Designing a minibinder against the AbiEi antitoxin

A phenylalanine on a target helix lies at the heart of this site, with acidic side chains nearby and a loop rich in lysine and arginine beside it. The target is an AbiEi antitoxin, a transcriptional regulator of a type IV toxin-antitoxin system from the FCB group of bacteria. Nothing here is measured experimentally: structures and binding effects alike are computed.

Target sequence: MKNLSQLGAIPVDYAVLESFLSDYSAPRHKIASLEKQGQILRLKRGLYVLSPEVSGELLQRELIANHIYGPSYVSMESALRYYGLIPESVYVVKSMTTKRSRSFENAIGRFDYTLCEPNYYSTGINLESNDKCSFLMASPEKALCDLIAYTPKLRPRFVKSLRLFLEEDLRLDMDGFYKMDVEILRECAENGRKKNEINNLLKLL

Starting 68-residue binder: MTEEEKLEVKDAAEKLEYKLREALKLAKPEKRAGLRLAFKIIIEDLIRTGDIAKMYRSSRKAVHYFVN

Predicted complex (target, then binder):
């Protein structure tokens, strides 16, 4: 009989769980029982992850976001926080996608997906890795551009107003900002929304 | 105030209204009235003074207090 903890912290679909538990006389009932006991967490219909209490591993929210709704990459404040460029953690994991915008809420938190144009989508996507997994994430540059271009009502029309937003609201690490890759920012301005506002980022560099 | 400053205040007020809507989705029901009142005060102060930096600091603190 396979040990459930062998699945680690990687999201798996229902069929994988059912197959993994095939030695039980009623695998579907076992899955329902495990969920009720909180030993597996439902991320969305048909997608699950082990509770950290069972796996002994911390959940990687960025990997989970990649699995909930794709194609997607983690971006905006969530990516900026991952790089340590802003000080506050956020409850919502924010991602970009080429499919319709959606939100999911589950025991892990809230996961938001924002539609962007395919030509803009591909710029500045990194494959981040650690000992346990890999996941898609915006580069620091793309995360900032996604935030400005796709946050409703955010309109840093002037260089001074953009600087105030970055420093006083977002509390961006400005030393980290001054090291950003100008070419990624230019590509975002060329292909994305709010071109004038993104060009104000370039003026600050 | 200059015309540029008036436009920036208008943009900031719209941003603040959006920020309130997003914060309300995260706040516990019992904290929502306080959050709305805090944002009303911040918006009124912004319109009166034109101080956008203070608005950003105050709204950030309000979200932190009422959401966290």

That phenylalanine, Phe165, meets Lys15 of binder helix 1 and Tyr56 of binder helix 3. Each round mutates the reference, meaning the best design so far, and is compared with it. All mutations are in the binder.

Round 1. Leu7Glu/Tyr56Phe/Arg60Tyr/Val67Leu sends computed binding sharply down. In the reference, Leu7 rests on target Arg157, Tyr56 covers target Leu164, Phe165, Glu168 and Asp169, and Arg60 hydrogen-bonds to the Glu168 backbone. The mutant cannot be placed reliably, and no single mutation can be blamed.

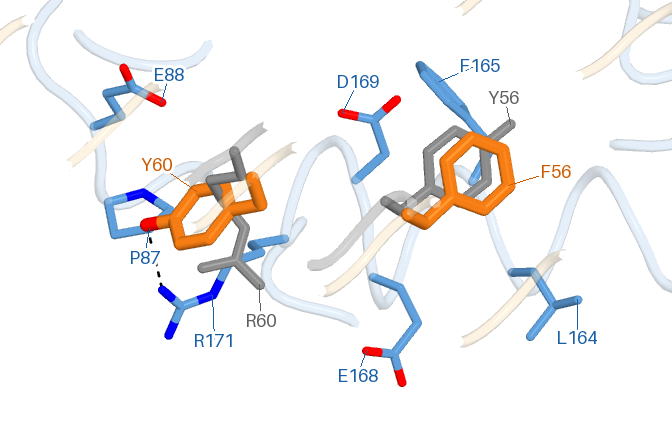
Tyr56Phe and Arg60Tyr near target Phe165, Glu168 and Arg171, with old side chains gray, new ones orange and target residues blue. The close-ups each come from a single predicted structure, whose polar contacts are dashed; only those that persist from model to model count as bonds in the text.

Round 2. Tyr18Met is predicted to be strongly deleterious. The tyrosine, on helix 1, lies against target Pro152 and Lys153, and no dependable complex emerges without it. Aromatic rings stack well on proline, which a flexible methionine probably cannot imitate.

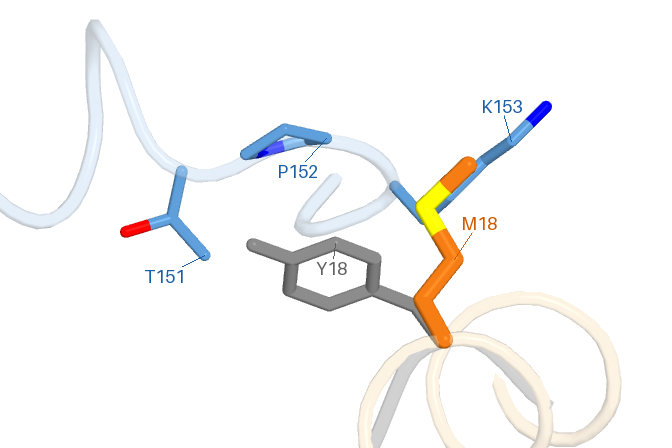
Tyr18Met, overlaid on the reference pose, beside target Pro152 and Lys153.

Round 3. Asp11Leu/Lys15Arg/Tyr18Arg/Lys25Glu is expected to reduce affinity greatly. The set removes both the Tyr18 ring and the salt bridge from Asp11 to target Arg157. Either loss might explain why the binder's placement becomes uncertain.

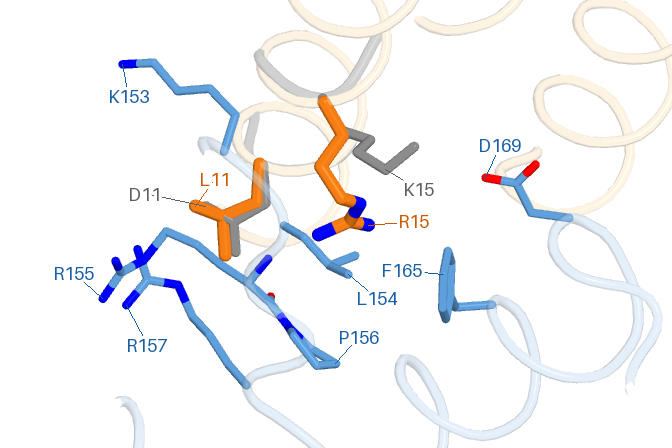
Lys15Arg and Asp11Leu, overlaid on the reference pose, near target Arg157, Phe165 and Asp169.

Round 4. Ala27Val is computed to be highly unfavorable. This loop alanine has no stable contact with the target, so contacts do not explain why docking becomes unreliable. A branched side chain may disturb the turn after helix 1.

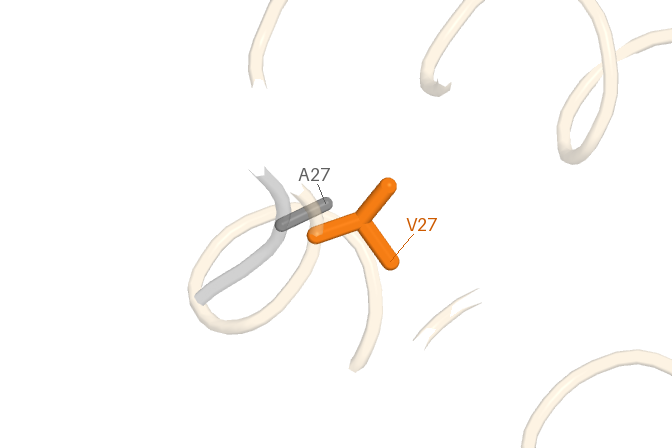
Ala27Val, with no target residue close enough to draw.

Round 5. With Glu8Asp/Tyr18Lys/Ala53Phe/Arg60Phe, computed binding falls steeply. The mutant has no trustworthy pose to inspect. Plausible causes include losing Tyr18, losing the Arg60 hydrogen bond, and adding bulk where Ala53 grazes target Leu164 and Glu168.

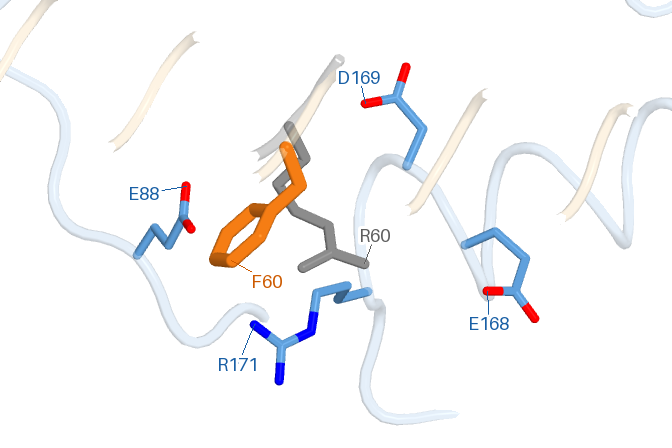
Arg60Phe, overlaid on the reference pose, near target Glu88, Glu168 and Arg171.

Round 6. Leu7Arg/Lys19Trp/Glu22Asp/Tyr56Ala is predicted to be very deleterious. Alanine gives up the broad surface of Tyr56, tryptophan cannot replace the Lys19 salt bridge to target Asp169, and Arg7 would face target Arg157. With the binding mode unresolved, these remain only possible causes.

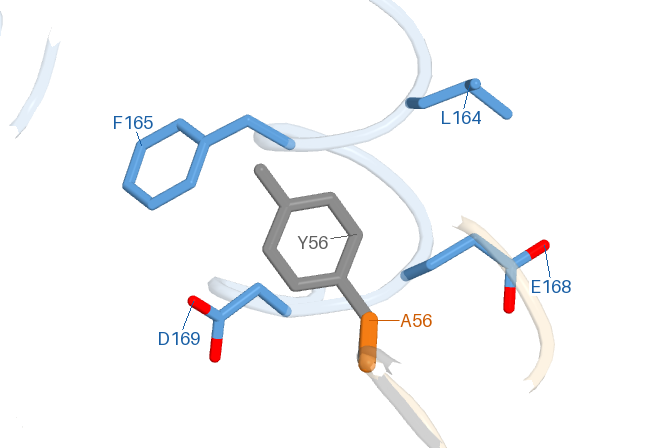
Tyr56Ala, overlaid on the reference pose, opposite target Leu164, Phe165, Glu168 and Asp169.

Round 7. Glu8Trp brings a large drop in computed binding. Glu8 sits against target Phe158 and Ser161, whereas the mutant finds no convincing position. The indole may simply be too big for this spot.

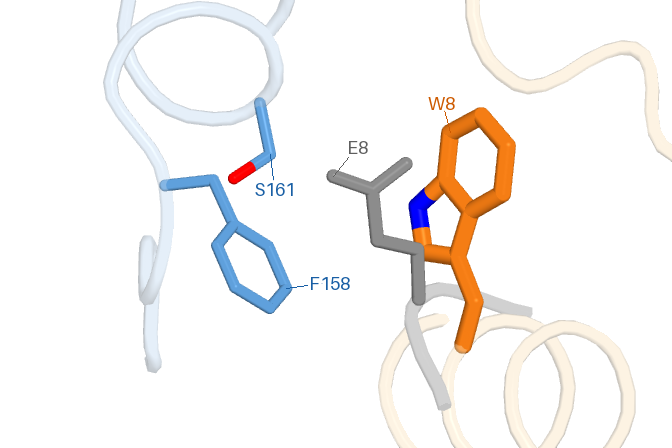
Glu8Trp, overlaid on the reference pose, by target Phe158 and Ser161.

Round 8. Glu4Asp/Glu8Asp/Glu14Val/Tyr56Phe is computed to be strongly unfavorable. Both Glu4 and Glu8 reach target Phe158, and aspartate is shorter and a poorer helix former. Tyr56 also loses its hydroxyl, but no reliable structure is available and the effects cannot be separated.

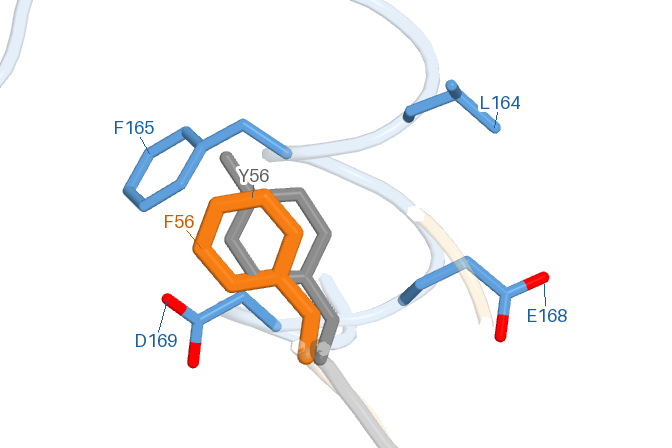
Tyr56Phe, overlaid on the reference pose, near target Phe165, Glu168 and Asp169.

Round 9. Lys15Tyr is expected to enhance affinity greatly. The lysine touches target Leu154 and Phe165 and forms a salt bridge with Asp169. Tyrosine keeps both hydrophobic partners, adds target Lys153 and hydrogen-bonds to Asp169. Elsewhere, binder Tyr18 gains target Thr151, and binder Asn68 hydrogen-bonds to target Tyr91. Fuller packing or removal of a positive charge beside the basic loop could be responsible. This design becomes the reference.

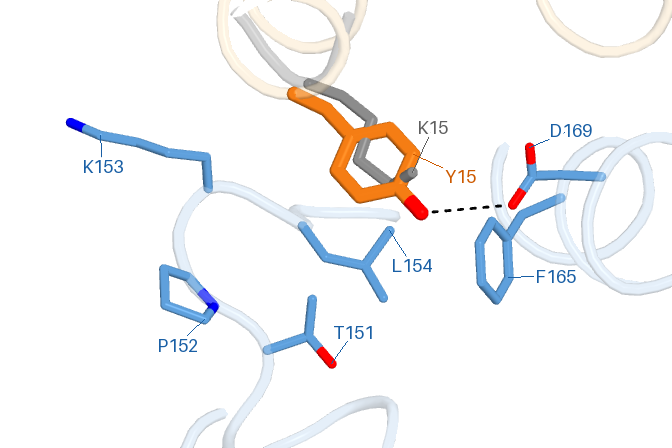
Lys15Tyr among target Lys153, Leu154, Phe165 and Asp169.

Round 10. Computed binding goes down with Tyr18Leu. Leucine still meets target Pro152 and Lys153 but misses Thr151, and the binder's Asn68 hydrogen bond disappears. New contacts from binder Leu7 and Ala53 do not compensate, again suggesting that this loop prefers a broad ring.

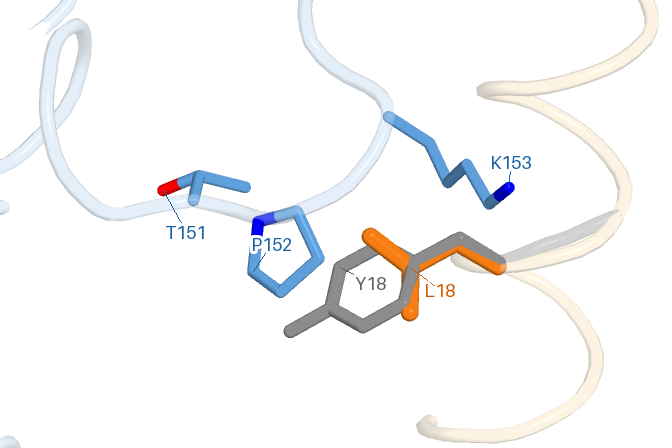
Tyr18Leu beside target Thr151, Pro152 and Lys153.

Round 11. Tyr15Gln is predicted to be neutral. Glutamine only brushes the residues that tyrosine engages, although binder Ala53 gains contact with target Glu168. The ring thus seems dispensable, and round 9 may owe much to removing lysine. The reference keeps Tyr15.

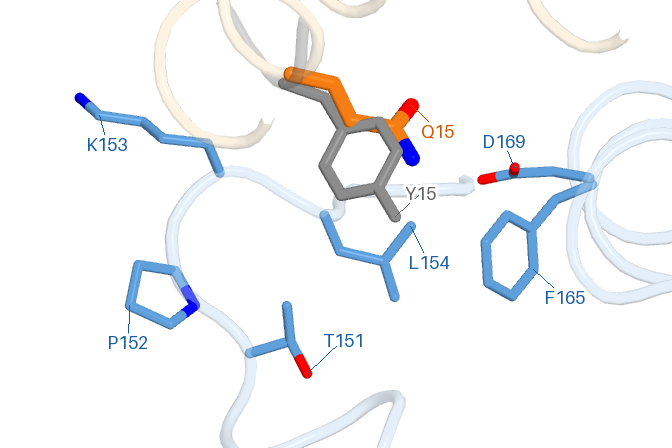
Tyr15Gln among target Lys153, Leu154, Phe165 and Asp169.

Round 12. Glu4Met leaves computed binding about level. Methionine lies on target Phe158 as glutamate does, while binder Tyr15 loses its hydrogen bond to target Asp169. Position 4 appears not to need a charge, but the mutation is not kept.

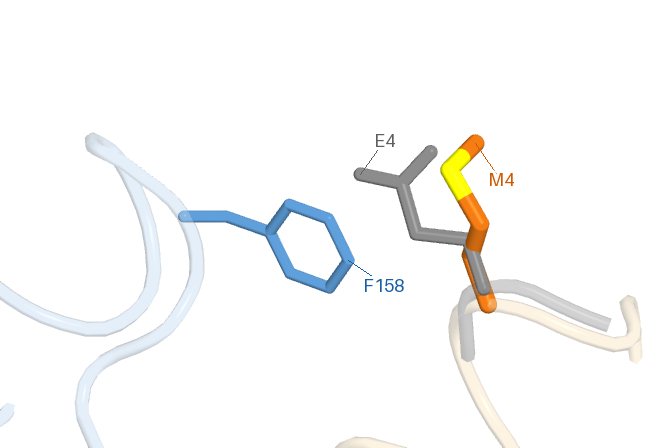
Glu4Met next to target Phe158.

Round 13. Glu4Ile/Glu8Leu/Asp11Glu/Arg60Met is expected to reduce affinity severely. Contact with target Phe158 and the salt bridge to Arg157 survive, but hydrogen bonds to target Ser161 and the Glu168 backbone vanish. The binder shifts, separating its Tyr15 from target Phe165 and its Ile52 from target Leu164. Those hydrogen bonds may help hold the helices in register.

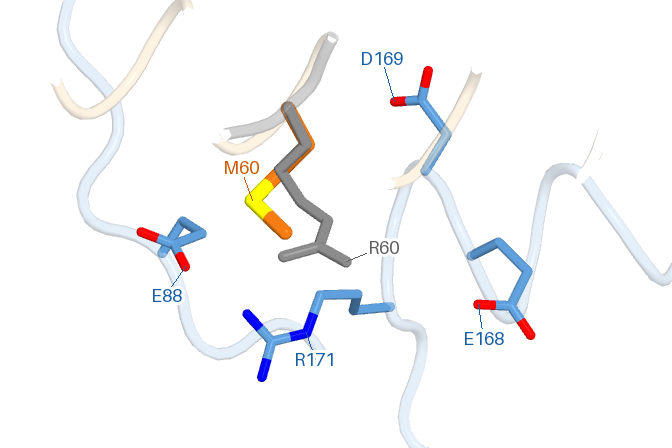
Arg60Met near target Glu88, Glu168 and Arg171.

Round 14. Glu14Gln/Leu26Val/Ile52Pro/Arg60Tyr is computed to be unfavorable. Val26 and Pro52 largely withdraw from target Val92 and Leu164, respectively, and Tyr60 lacks the bond to the target's Glu168 backbone. Proline may also strain helix 3.

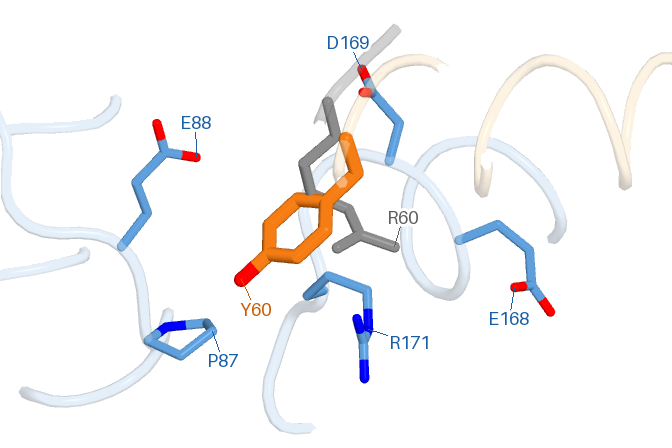
Arg60Tyr near target Glu88, Asp169 and Arg171.

Round 15. With Ile41Glu/Asp45Glu/Ser58Asp/Val67Leu, computed binding goes up. Leu67 reaches target Tyr91, which valine does not, while the other mutated residues stay off the interface. Binder Arg60 gains a salt bridge to target Glu88, and binder Ala53 settles against target Glu168. The leucine is a likely contributor, but its effect is not isolated. All four mutations enter the reference.

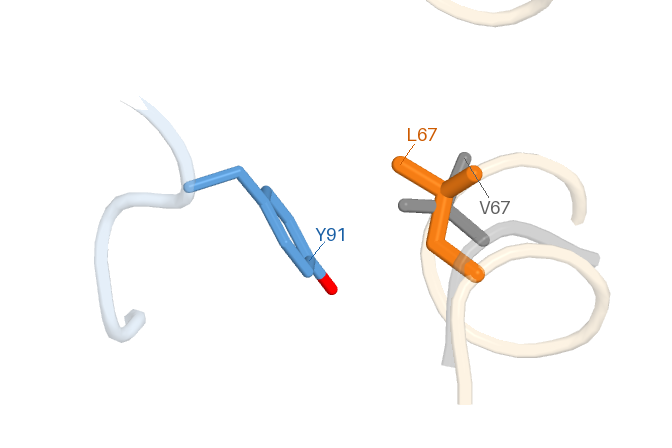
Val67Leu beside target Tyr91.

Round 16. Glu4Ile is predicted to be strongly deleterious. Isoleucine loses target Phe158 and the binder moves, parting its Leu7 from target Arg157 and its Arg60 from target Glu88. Since methionine is tolerated in the previous reference, the short, branched shape is a likelier cause than the lost charge.

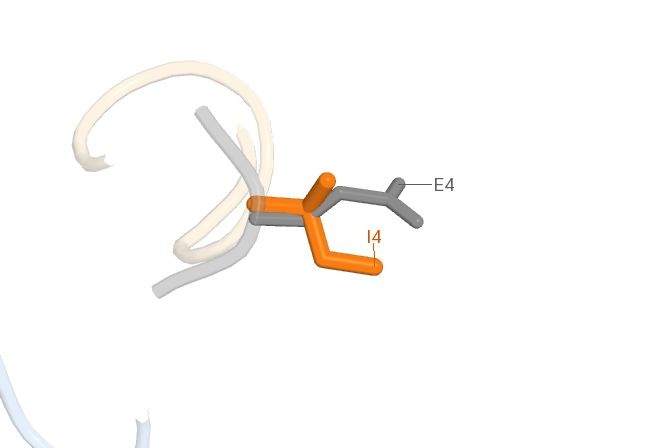
Glu4Ile, with the old binder overlaid on the new pose and no target residue close enough to draw.

Round 17. Tyr15Ala/Ile52Asn/Arg57Lys/Arg60Trp takes computed binding far down. Ala15 retains only a glancing touch on target Lys153, and Asn52 hardly reaches target Leu164. Target Glu168 loses both its salt bridge from position 57 and its backbone hydrogen bond from position 60, so the damage may be cumulative.

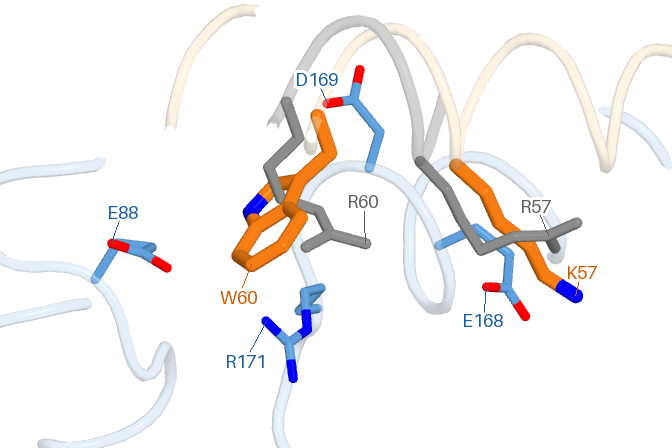
Arg60Trp and Arg57Lys near target Glu88, Glu168 and Arg171.

Round 18. Glu4Gln/Glu8Val/Tyr18Glu/Asn68Asp is computed to be very unfavorable. No credible complex results. Val8 cannot make the side-chain hydrogen bond to target Ser161, Glu18 offers target Pro152 no ring, and Asp68 alters the partner of target Tyr91, any of which may matter.

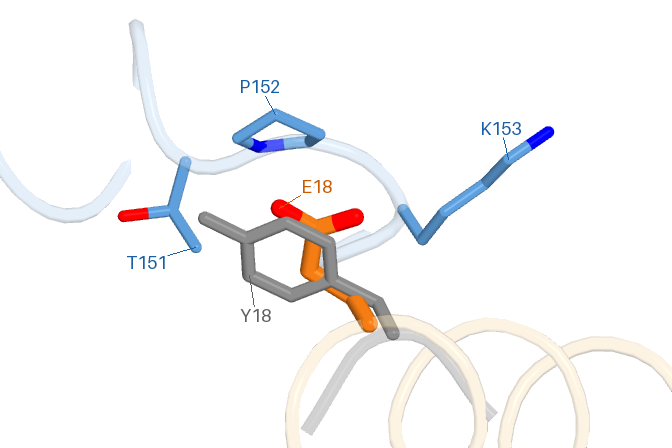
Tyr18Glu, overlaid on the reference pose, beside target Thr151, Pro152 and Lys153.

The best design is that of round 15, carrying Lys15Tyr/Ile41Glu/Asp45Glu/Ser58Asp/Val67Leu. Its interface is confidently modelled, and its predicted binding is far better than at the start.

Final sequence: MTEEEKLEVKDAAEYLEYKLREALKLAKPEKRAGLRLAFKEIIEELIRTGDIAKMYRDSRKAVHYFLN

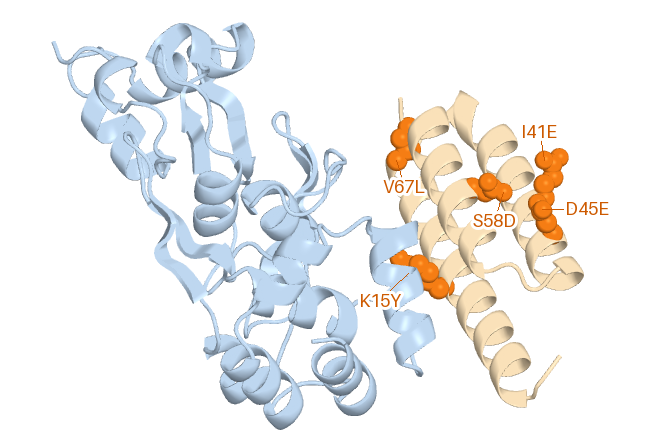
The final complex, with the target pale blue, the binder pale orange and side chains that differ from the start as orange spheres.

On binder helix 1, the predictions favor a long, unbranched residue at position 4 against target Phe158, a neutral polar tyrosine or glutamine at 15 near target Phe165, and tyrosine at 18 on target Pro152. Single mutations support these choices. The modelled interface also pairs binder Glu8, Asp11 and Lys19 with target Ser161, Arg157 and Asp169, respectively.

On helix 3, where the evidence comes only from combined mutations, the predictions favor Ile52 and Tyr56 over target Leu164, arginines at 57 and 60 for target Glu168 and Glu88, and leucine at 67 on target Tyr91. They disfavor isoleucine at 4, tryptophan at 8, lysine at 15, aliphatic replacements at 18 and valine at loop position 27.